Tuning a minibinder against a NifU C-terminal domain

A glycine lies among the larger side chains on one helix of the target, a NIF system FeS cluster assembly NifU C-terminal domain-containing protein. A helical minibinder of 79 residues was modelled across this glycine and its neighbours. All structures here were computed rather than measured, as was every judgement of whether a swap strengthened, weakened or maintained binding.

Target sequence: MLSPQEVNKSLDDIRPYIEADGGYLEFVEIDYNLDENIRMYYGVREKEEAAVVKVRLHGACSTCVMSAQTLKMGIERHLTTHFPEIVGVIQVE

Starting binder: PSRTMIYFIKMYLEDVENDDDIDEILDFLMNSVANDDDFDVISDLIEEAISEATSSVKRDLLEEILSEFIERFEERFNQ

Folding the sequences together gives this model.
Amino acid sequence: MLSPQEVNKSLDDIRPYIEADGGYLEFVEIDYNLDENIRMYYGVREKEEAAVVKVRLHGACSTCVMSAQTLKMGIERHLTTHFPEIVGVIQVE
Amino acid sequence: PSRTMIYFIKMYLEDVENDDDIDEILDFLMNSVANDDDFDVISDLIEEAISEATSSVKRDLLEEILSEFIERFEERFNQ
């Protein structure tokens, strides 16, 4: 299982750009208990170990001009490239 | 485009390996472009990636991305 430290180390590659745009990216949790709707959305097979990373964006910044979907897509691509277990990212309030 | 968006665009362009990647990348680019200034910046980023590509396979994929990006931008914004 992935540790929060491993995920945060990877997110630190993104954080300087978010902070330069006036925002702050909070790591919330790694969720290994994906419900069926999330599994179908990400195409996760029943026996496949998979996690979603939950994040929260803070601040009024030019990244807030980006849609939440655009920010989610970019963070997802970054994390899924580095961690095969991660299938997606969810932005929480 | 924001500094975060430019970082993600460069990441996507660096990561492209096959035709299956193209639709995801184009979806991201189309969600990132709001105006002609964004279009110019993104087109320049793709052209730079094409010039830096070290294989003909990578270059061909990036050329297809640029061509499709231009076409989709014109369909959405330049009627």
């Amino acid at each position: 299982m992935l540790s929060p430290q491993e995920v945060n180390k990877s997110l630190d590659d993104i954080r300087p750009y978010i902070e330069a745009d006036g925002g702050y990216l909070e790591f919330v949790e790694i969720d290994y208990n994906l419900d069926e709707n999330i599994r179908m959305y990400y195409g996760v097979r029943e026996k496949e170990e998979a996690a979603v990373v939950k994040v929260r964006l803070h601040g009024a910044c030019s990244t807030c001009v980006m849609s939440a979907q655009t920010l989610k897509m970019g963070i997802e691509r970054h994390l899924t490239t580095h961690f095969p277990e991660i299938v997606g990212v969810i932005q929480v309030e | 485009p924001s500094r975060t968006m430019i970082y993600f665009i460069k990441m996507y362009l660096e990561d492209v390996e096959n035709d299956d990647d193209i639709d995801e990348i184009l979806d991201f680019l189309m969600n990132s472009v709001a105006n002609d200034d964004d279009f110019d910046v993104i087109s320049d980023l793709i052209e730079e990636a094409i010039s830096e590509a070290t294989s003909s396979v990578k270059r061909d994929l990036l050329e297809e991305i640029l061509s499709e990006f231009i076409e989709r931008f014109e369909e959405r914004f330049n009627q």

The binder's first helix ran from target Asp21 and Tyr17, past that glycine, Gly74, to target Arg77. Its second helix met target Thr70, Met73 and Arg77. Every swap was made in the binder, and each variant was built from and compared with the current lead, initially the starting design.

Arg3Val replaced a first-helix arginine that rested on target Ala20 and hydrogen-bonded through its backbone to target Asp21. Predicted binding was unchanged, and the swap was dropped. Valine leaned on target Tyr17 instead and kept the backbone bond, which probably mattered more than the side chain.

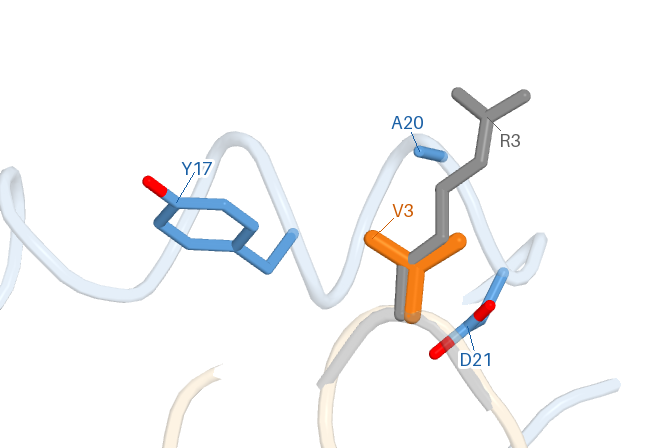
Arg3Val, with the old side chain gray, the new one orange, and target Tyr17, Ala20 and Asp21 blue. Throughout, dashed lines are the polar contacts of just the one model drawn; the description keeps to bonds found in a majority of the models.

Tyr7Phe removed the hydroxyl from a first-helix ring lying against target Tyr17. It was expected neither to help nor to hurt, and was not kept. Phenylalanine held the same contact, suggesting that the hydroxyl added little.

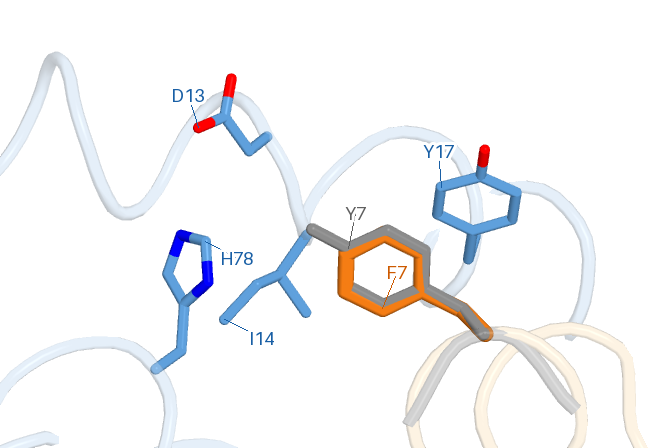
Tyr7Phe beside target Asp13, Ile14, Tyr17 and His78.

Thr4Asn, Phe8Tyr and Phe28Gln came together. In the first helix, Thr4 had hydrogen-bonded to target Asp21 and the backbone of Tyr17 and Ile18, while Phe8 sat among target Ile14, Leu71, Gly74 and Ile75. In the second, Phe28 had covered target Thr70 and Met73. Predicted binding was far weaker, and the variant was discarded. It could not be placed reliably on the target. Adding polar groups to greasy contacts may have been costly, but no single swap could be blamed.

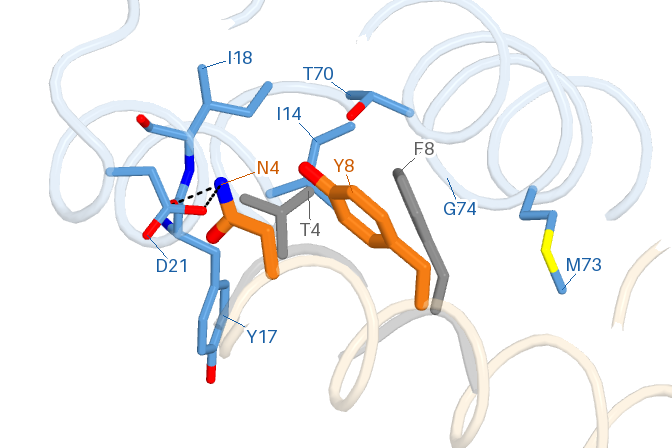
Thr4Asn and Phe8Tyr among target Ile14, Tyr17, Ile18, Asp21 and Gly74.

The next variant combined Tyr12Phe, Glu24Met and Phe28Ile. Tyr12, in the first helix, had hydrogen-bonded to the backbone of target Met73. In the second, Glu24 had formed a salt bridge with target Arg77, and Phe28 had touched target Thr70 and Met73. The set was predicted to impair binding and was rejected. All three new side chains still reached the target, but the hydrogen bond and salt bridge were gone, a plausible cost alongside the smaller residue at position 28.

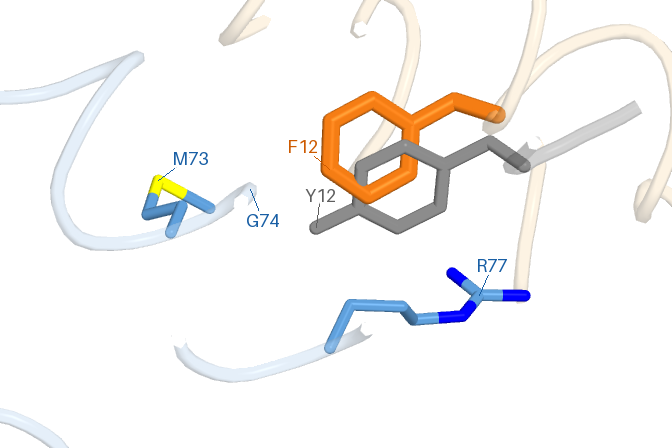
Tyr12Phe near target Met73, Gly74 and Arg77.

Asp15Leu changed a first-helix aspartate that only grazed target Arg77 and Thr81. It was predicted to strengthen binding, and this variant became the current lead. Leucine settled against both residues. Arginine has a hydrocarbon stem and threonine a methyl group, which likely suited a nonpolar partner.

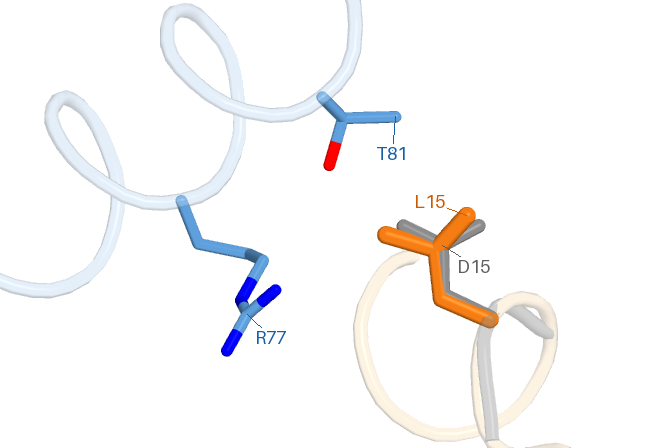
Asp15Leu with target Arg77 and Thr81.

Tyr7Phe was then tried alongside Leu15, again altering the ring against target Tyr17. Predicted binding held steady, and the current lead stayed. As before, the rings remained in contact without the hydroxyl.

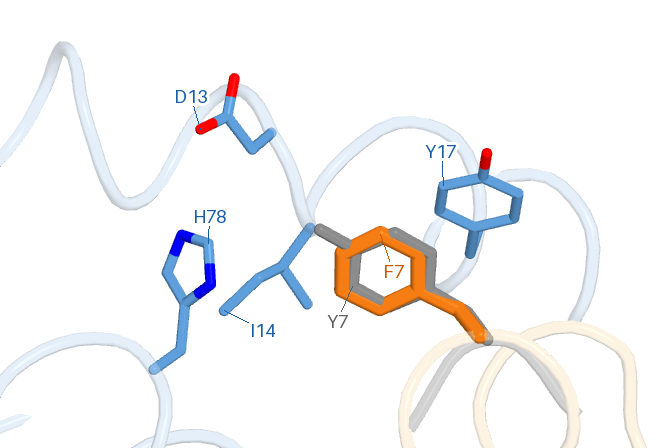
Tyr7Phe near target Asp13, Ile14, Tyr17 and His78.

Tyr7Phe next appeared with Asn31Val and Asp38Ile. Tyr7 had touched target Tyr17, second-helix Asn31 had brushed target Thr70 and Met73, and third-helix Asp38 had no lasting target contact. Predicted binding was stronger, and all three swaps joined the current lead. Val31 nestled against target Gln69, Thr70 and Met73, although Leu15 lost target Thr81. Valine's packing was the likeliest cause, since Phe7 had been neutral alone and Ile38 stayed off the interface, but Asn31Val was never tested by itself.

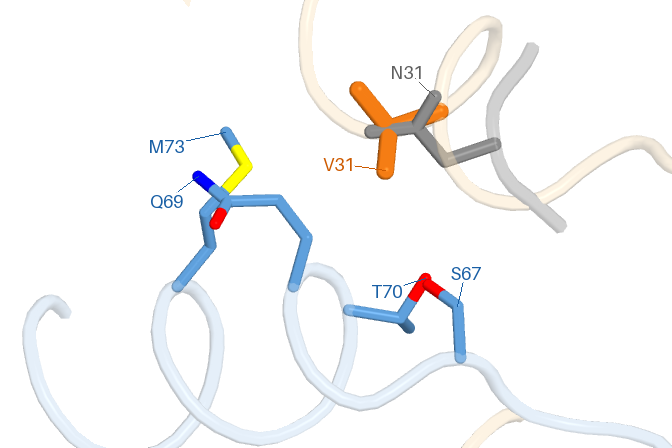
Asn31Val beside target Ser67, Gln69, Thr70 and Met73.

Arg3Pro altered the residue touching target Ala20 and bonded to target Asp21. The swap was expected to hurt and was left out. Proline touched target Tyr17 and Ala20, but it has no backbone amide hydrogen to donate, and losing the bond to Asp21 probably explained the result.

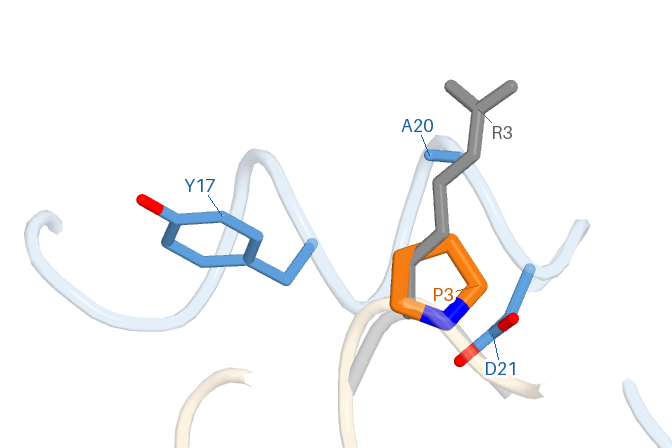
Arg3Pro with target Tyr17, Ala20 and Asp21.

Asp19Pro changed a second-helix residue with no stable hold on the target. It left predicted binding about the same and was not adopted. Proline formed no steady contact either, so the position seemed peripheral.

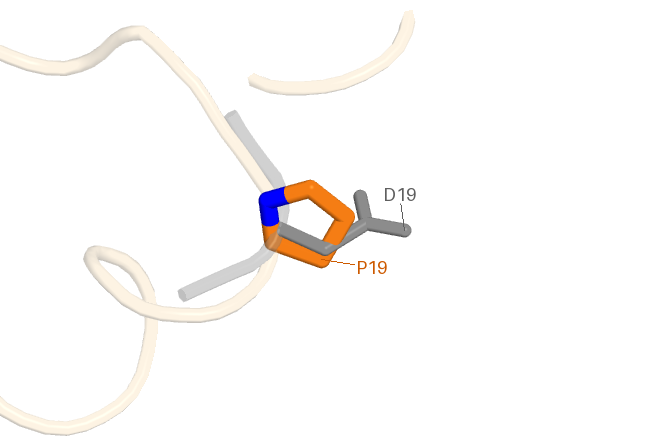
Asp19Pro, with no target residue near enough to draw.

Phe28Lys replaced the ring over target Thr70 and Met73. It was predicted to weaken binding greatly and was discarded. No dependable bound arrangement emerged. A flexible, charged chain was presumably a poor substitute for a broad nonpolar face against methionine.

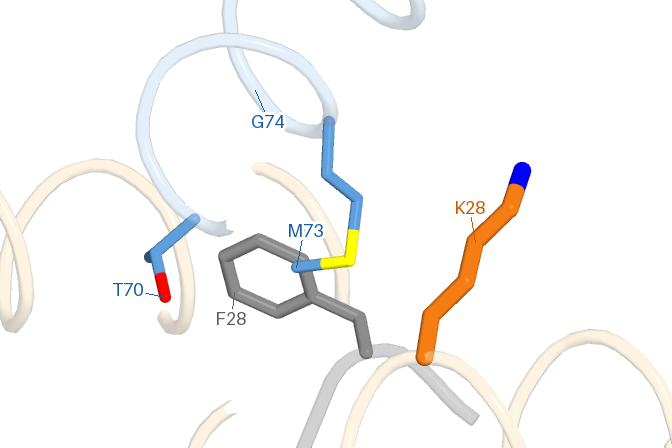
Phe28Lys near target Thr70, Met73 and Gly74.

Phe7Asn put a small amide where a ring had met target Tyr17. Predicted binding was weaker, so Phe7 stayed. Asparagine still touched that tyrosine and even hydrogen-bonded to it, but this apparently did not repay the lost nonpolar surface.

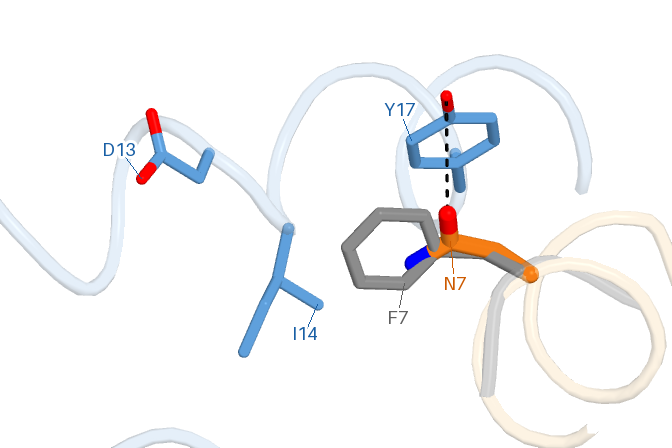
Phe7Asn beside target Asp13, Ile14 and Tyr17.

Met5Leu, Val31Asp and Phe77Tyr followed. First-helix Met5 had skimmed target Met66, Val31 had rested on target Gln69, Thr70 and Met73, and the binder's fourth-helix Phe77 had no steady target partner. Together they made little difference to predicted binding and were not retained. Leu5 lay against target Met66, Asp31 hydrogen-bonded to target Ser67 and Thr70, and Tyr77 remained unengaged. These new contacts may have offset the loss of valine's packing.

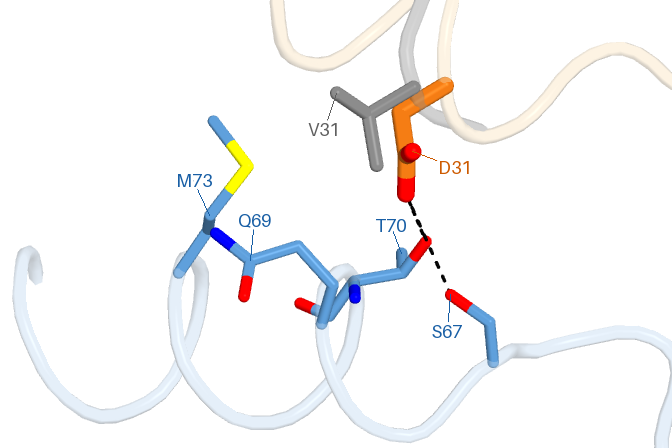
Val31Asp among target Ser67, Gln69, Thr70 and Met73.

Leu15Phe, Glu24Asp and Asp27Asn changed two partners of target Arg77 and a second-helix residue that scarcely reached target Met73. The combination was expected to hurt severely and was rejected. Phe15 lay on target Thr81 instead of Arg77, and binder Ser2 lost its hydrogen bond to target Asp21. Asp24 kept the salt bridge, and the binder's own Asp21 added another to Arg77. Lost leucine packing may have contributed, but the contacts did not explain so large a drop.

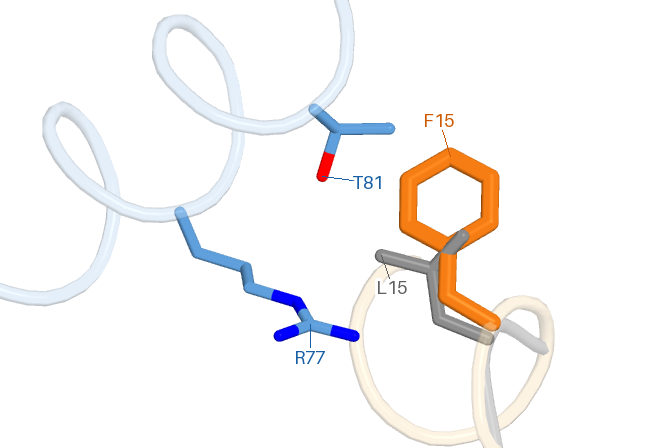
Leu15Phe with target Arg77 and Thr81.

Arg3Tyr returned to the arginine beside target Ala20 and Asp21. Predicted binding was similar, so arginine remained. Tyrosine spread over target Tyr17, Ala20 and Asp21 and kept the backbone bond. With the valine and proline results, this suggested that the backbone did the useful work here.

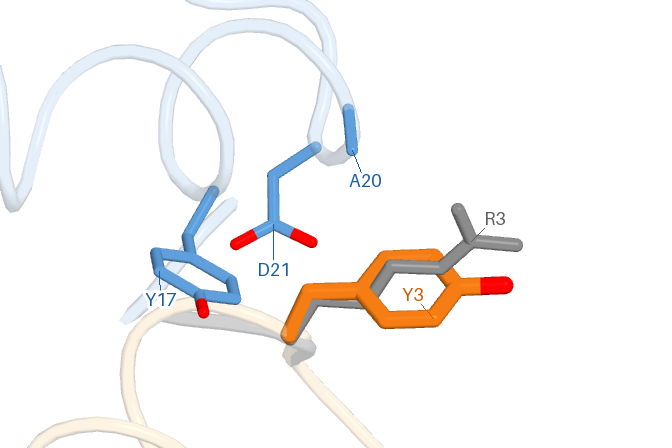
Arg3Tyr near target Tyr17, Ala20 and Asp21.

Phe8Arg replaced the ring surrounded by target Ile14, Met66, Leu71, Gly74 and Ile75. Predicted binding was much weaker, and the swap was dropped. The binder's position became uncertain, probably because this greasy pocket offered nothing to balance a buried charge.

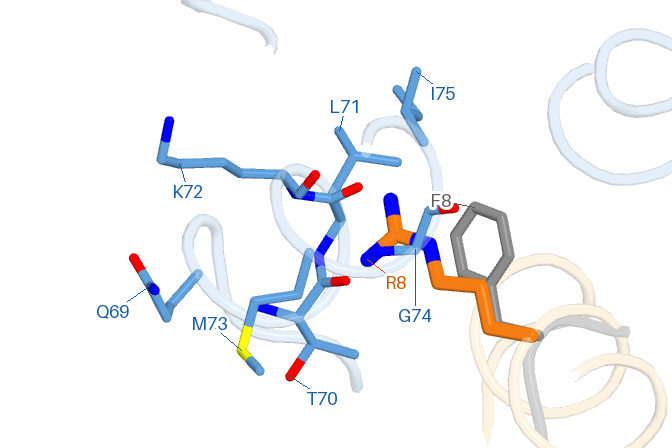
Phe8Arg laid onto the earlier design's pose, near target Leu71, Gly74 and Ile75.

Glu24Asp, Asp27Ala and Phe28Ile altered the second helix, where the old residues had respectively paired with target Arg77, grazed target Met73, and covered target Thr70 and Met73. The set was predicted to impair binding sharply and was not kept. Asp24 retained the salt bridge, Ala27 had no lasting contact, and Ile28 reached only Met73. Tyr12's hydrogen bond also shifted to the backbone of target Gly74. Shorter side chains may have loosened the fit, though their effects could not be separated.

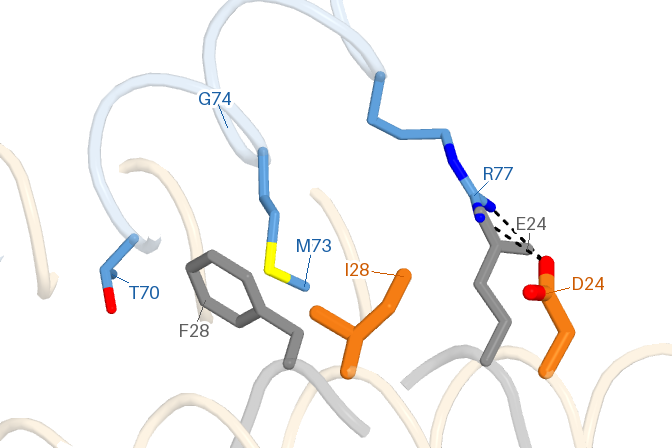
Phe28Ile and Glu24Asp beside target Thr70, Met73, Gly74 and Arg77.

Phe7Met, Glu24Gln and Ser32Asn changed the ring on target Tyr17, the salt bridge to target Arg77, and a second-helix serine at the edge of target Thr70. Binding was predicted to stay about level, and the current lead stood. Met7 touched target Ile14 and Tyr17, Gln24 hardly reached Arg77, and Asn32 hydrogen-bonded to Thr70. Either the salt bridge was dispensable or the new contacts made up for it.

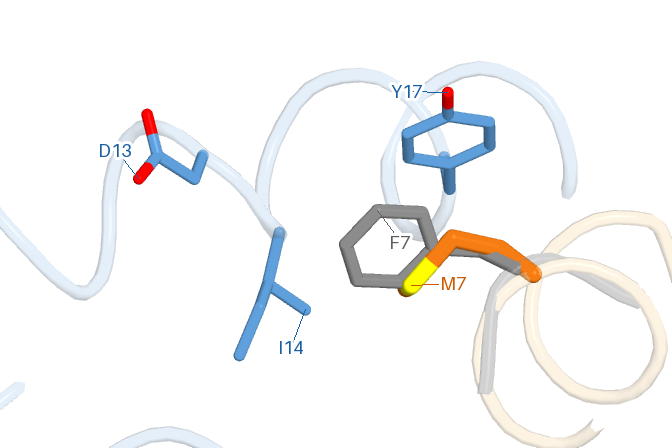
Phe7Met with target Asp13, Ile14 and Tyr17.

Ser2Asp, Leu15Pro and Asp27Ile were made together. Ser2, in the opening loop, had hydrogen-bonded to target Asp21, Leu15 had leaned on target Arg77, and Asp27 had brushed target Met73. Predicted binding was weaker, and the variant was set aside. Each new residue made only glancing contact. Repulsion between Asp2 and target Asp21, lost leucine packing and proline's strain on the helix were all possible causes.

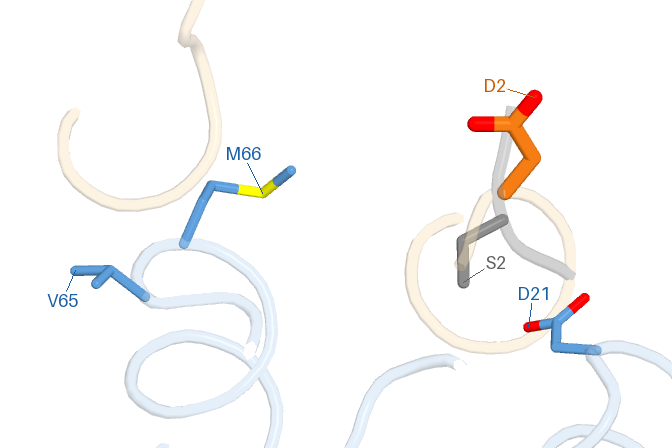
Ser2Asp near target Asp21, Val65 and Met66.

Phe8Trp enlarged the ring among target Ile14, Met66, Leu71, Gly74 and Ile75. It was predicted to weaken binding greatly and was rejected. Tryptophan kept those neighbours and hydrogen-bonded to the backbone of Gly74. However, binder Thr4 lost its packing against target Ile18, binder Met11 left target Gly74, and binder Tyr12 lost its bond to target Met73. The bulkier ring probably pushed the surrounding helix out of position.

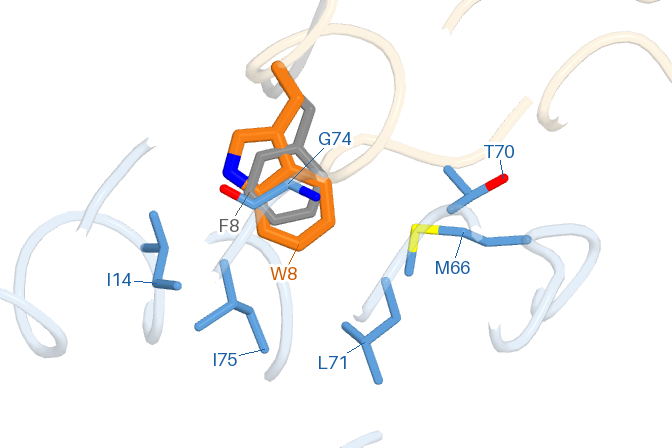
Phe8Trp among target Ile14, Met66, Leu71, Gly74 and Ile75.

The best design carried Tyr7Phe, Asp15Leu, Asn31Val and Asp38Ile. Its predicted binding was far stronger than that of the starting design, and its interface was modelled with confidence.

Final binder: PSRTMIFFIKMYLELVENDDDIDEILDFLMVSVANDDIFDVISDLIEEAISEATSSVKRDLLEEILSEFIERFEERFNQ

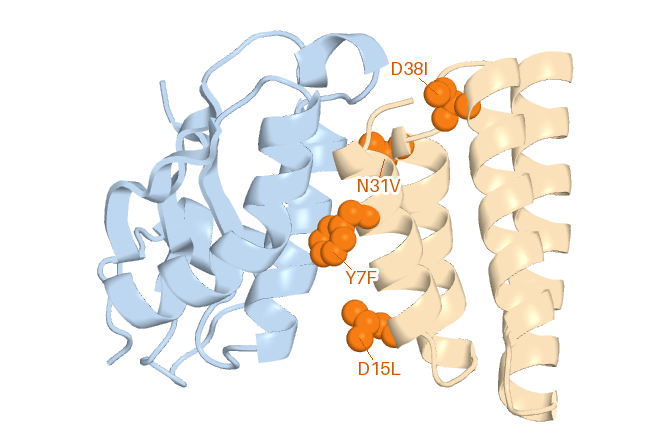
The final complex, with the target pale blue, the binder pale orange and the changed side chains as orange spheres.

The predictions favored an interface built on two binder phenylalanines, Phe8 in the pocket beside target Gly74 and Phe28 over target Thr70 and Met73. Around them, they favored leucine at 15 against target Arg77, a sizeable, largely nonpolar side chain at 7 against target Tyr17, and probably valine at 31. The best design also kept Met11's packing, the hydrogen bonds of Ser2, Thr4 and Tyr12, and Glu24's salt bridge, though none was tested alone. Position 3 accepted varied side chains provided its backbone could bond to target Asp21. The predictions argued against charge or extra bulk at 8, lysine at 28, asparagine at 7 and proline at 3, and, less certainly, against isoleucine at 28, aspartate at 24, and phenylalanine or proline at 15.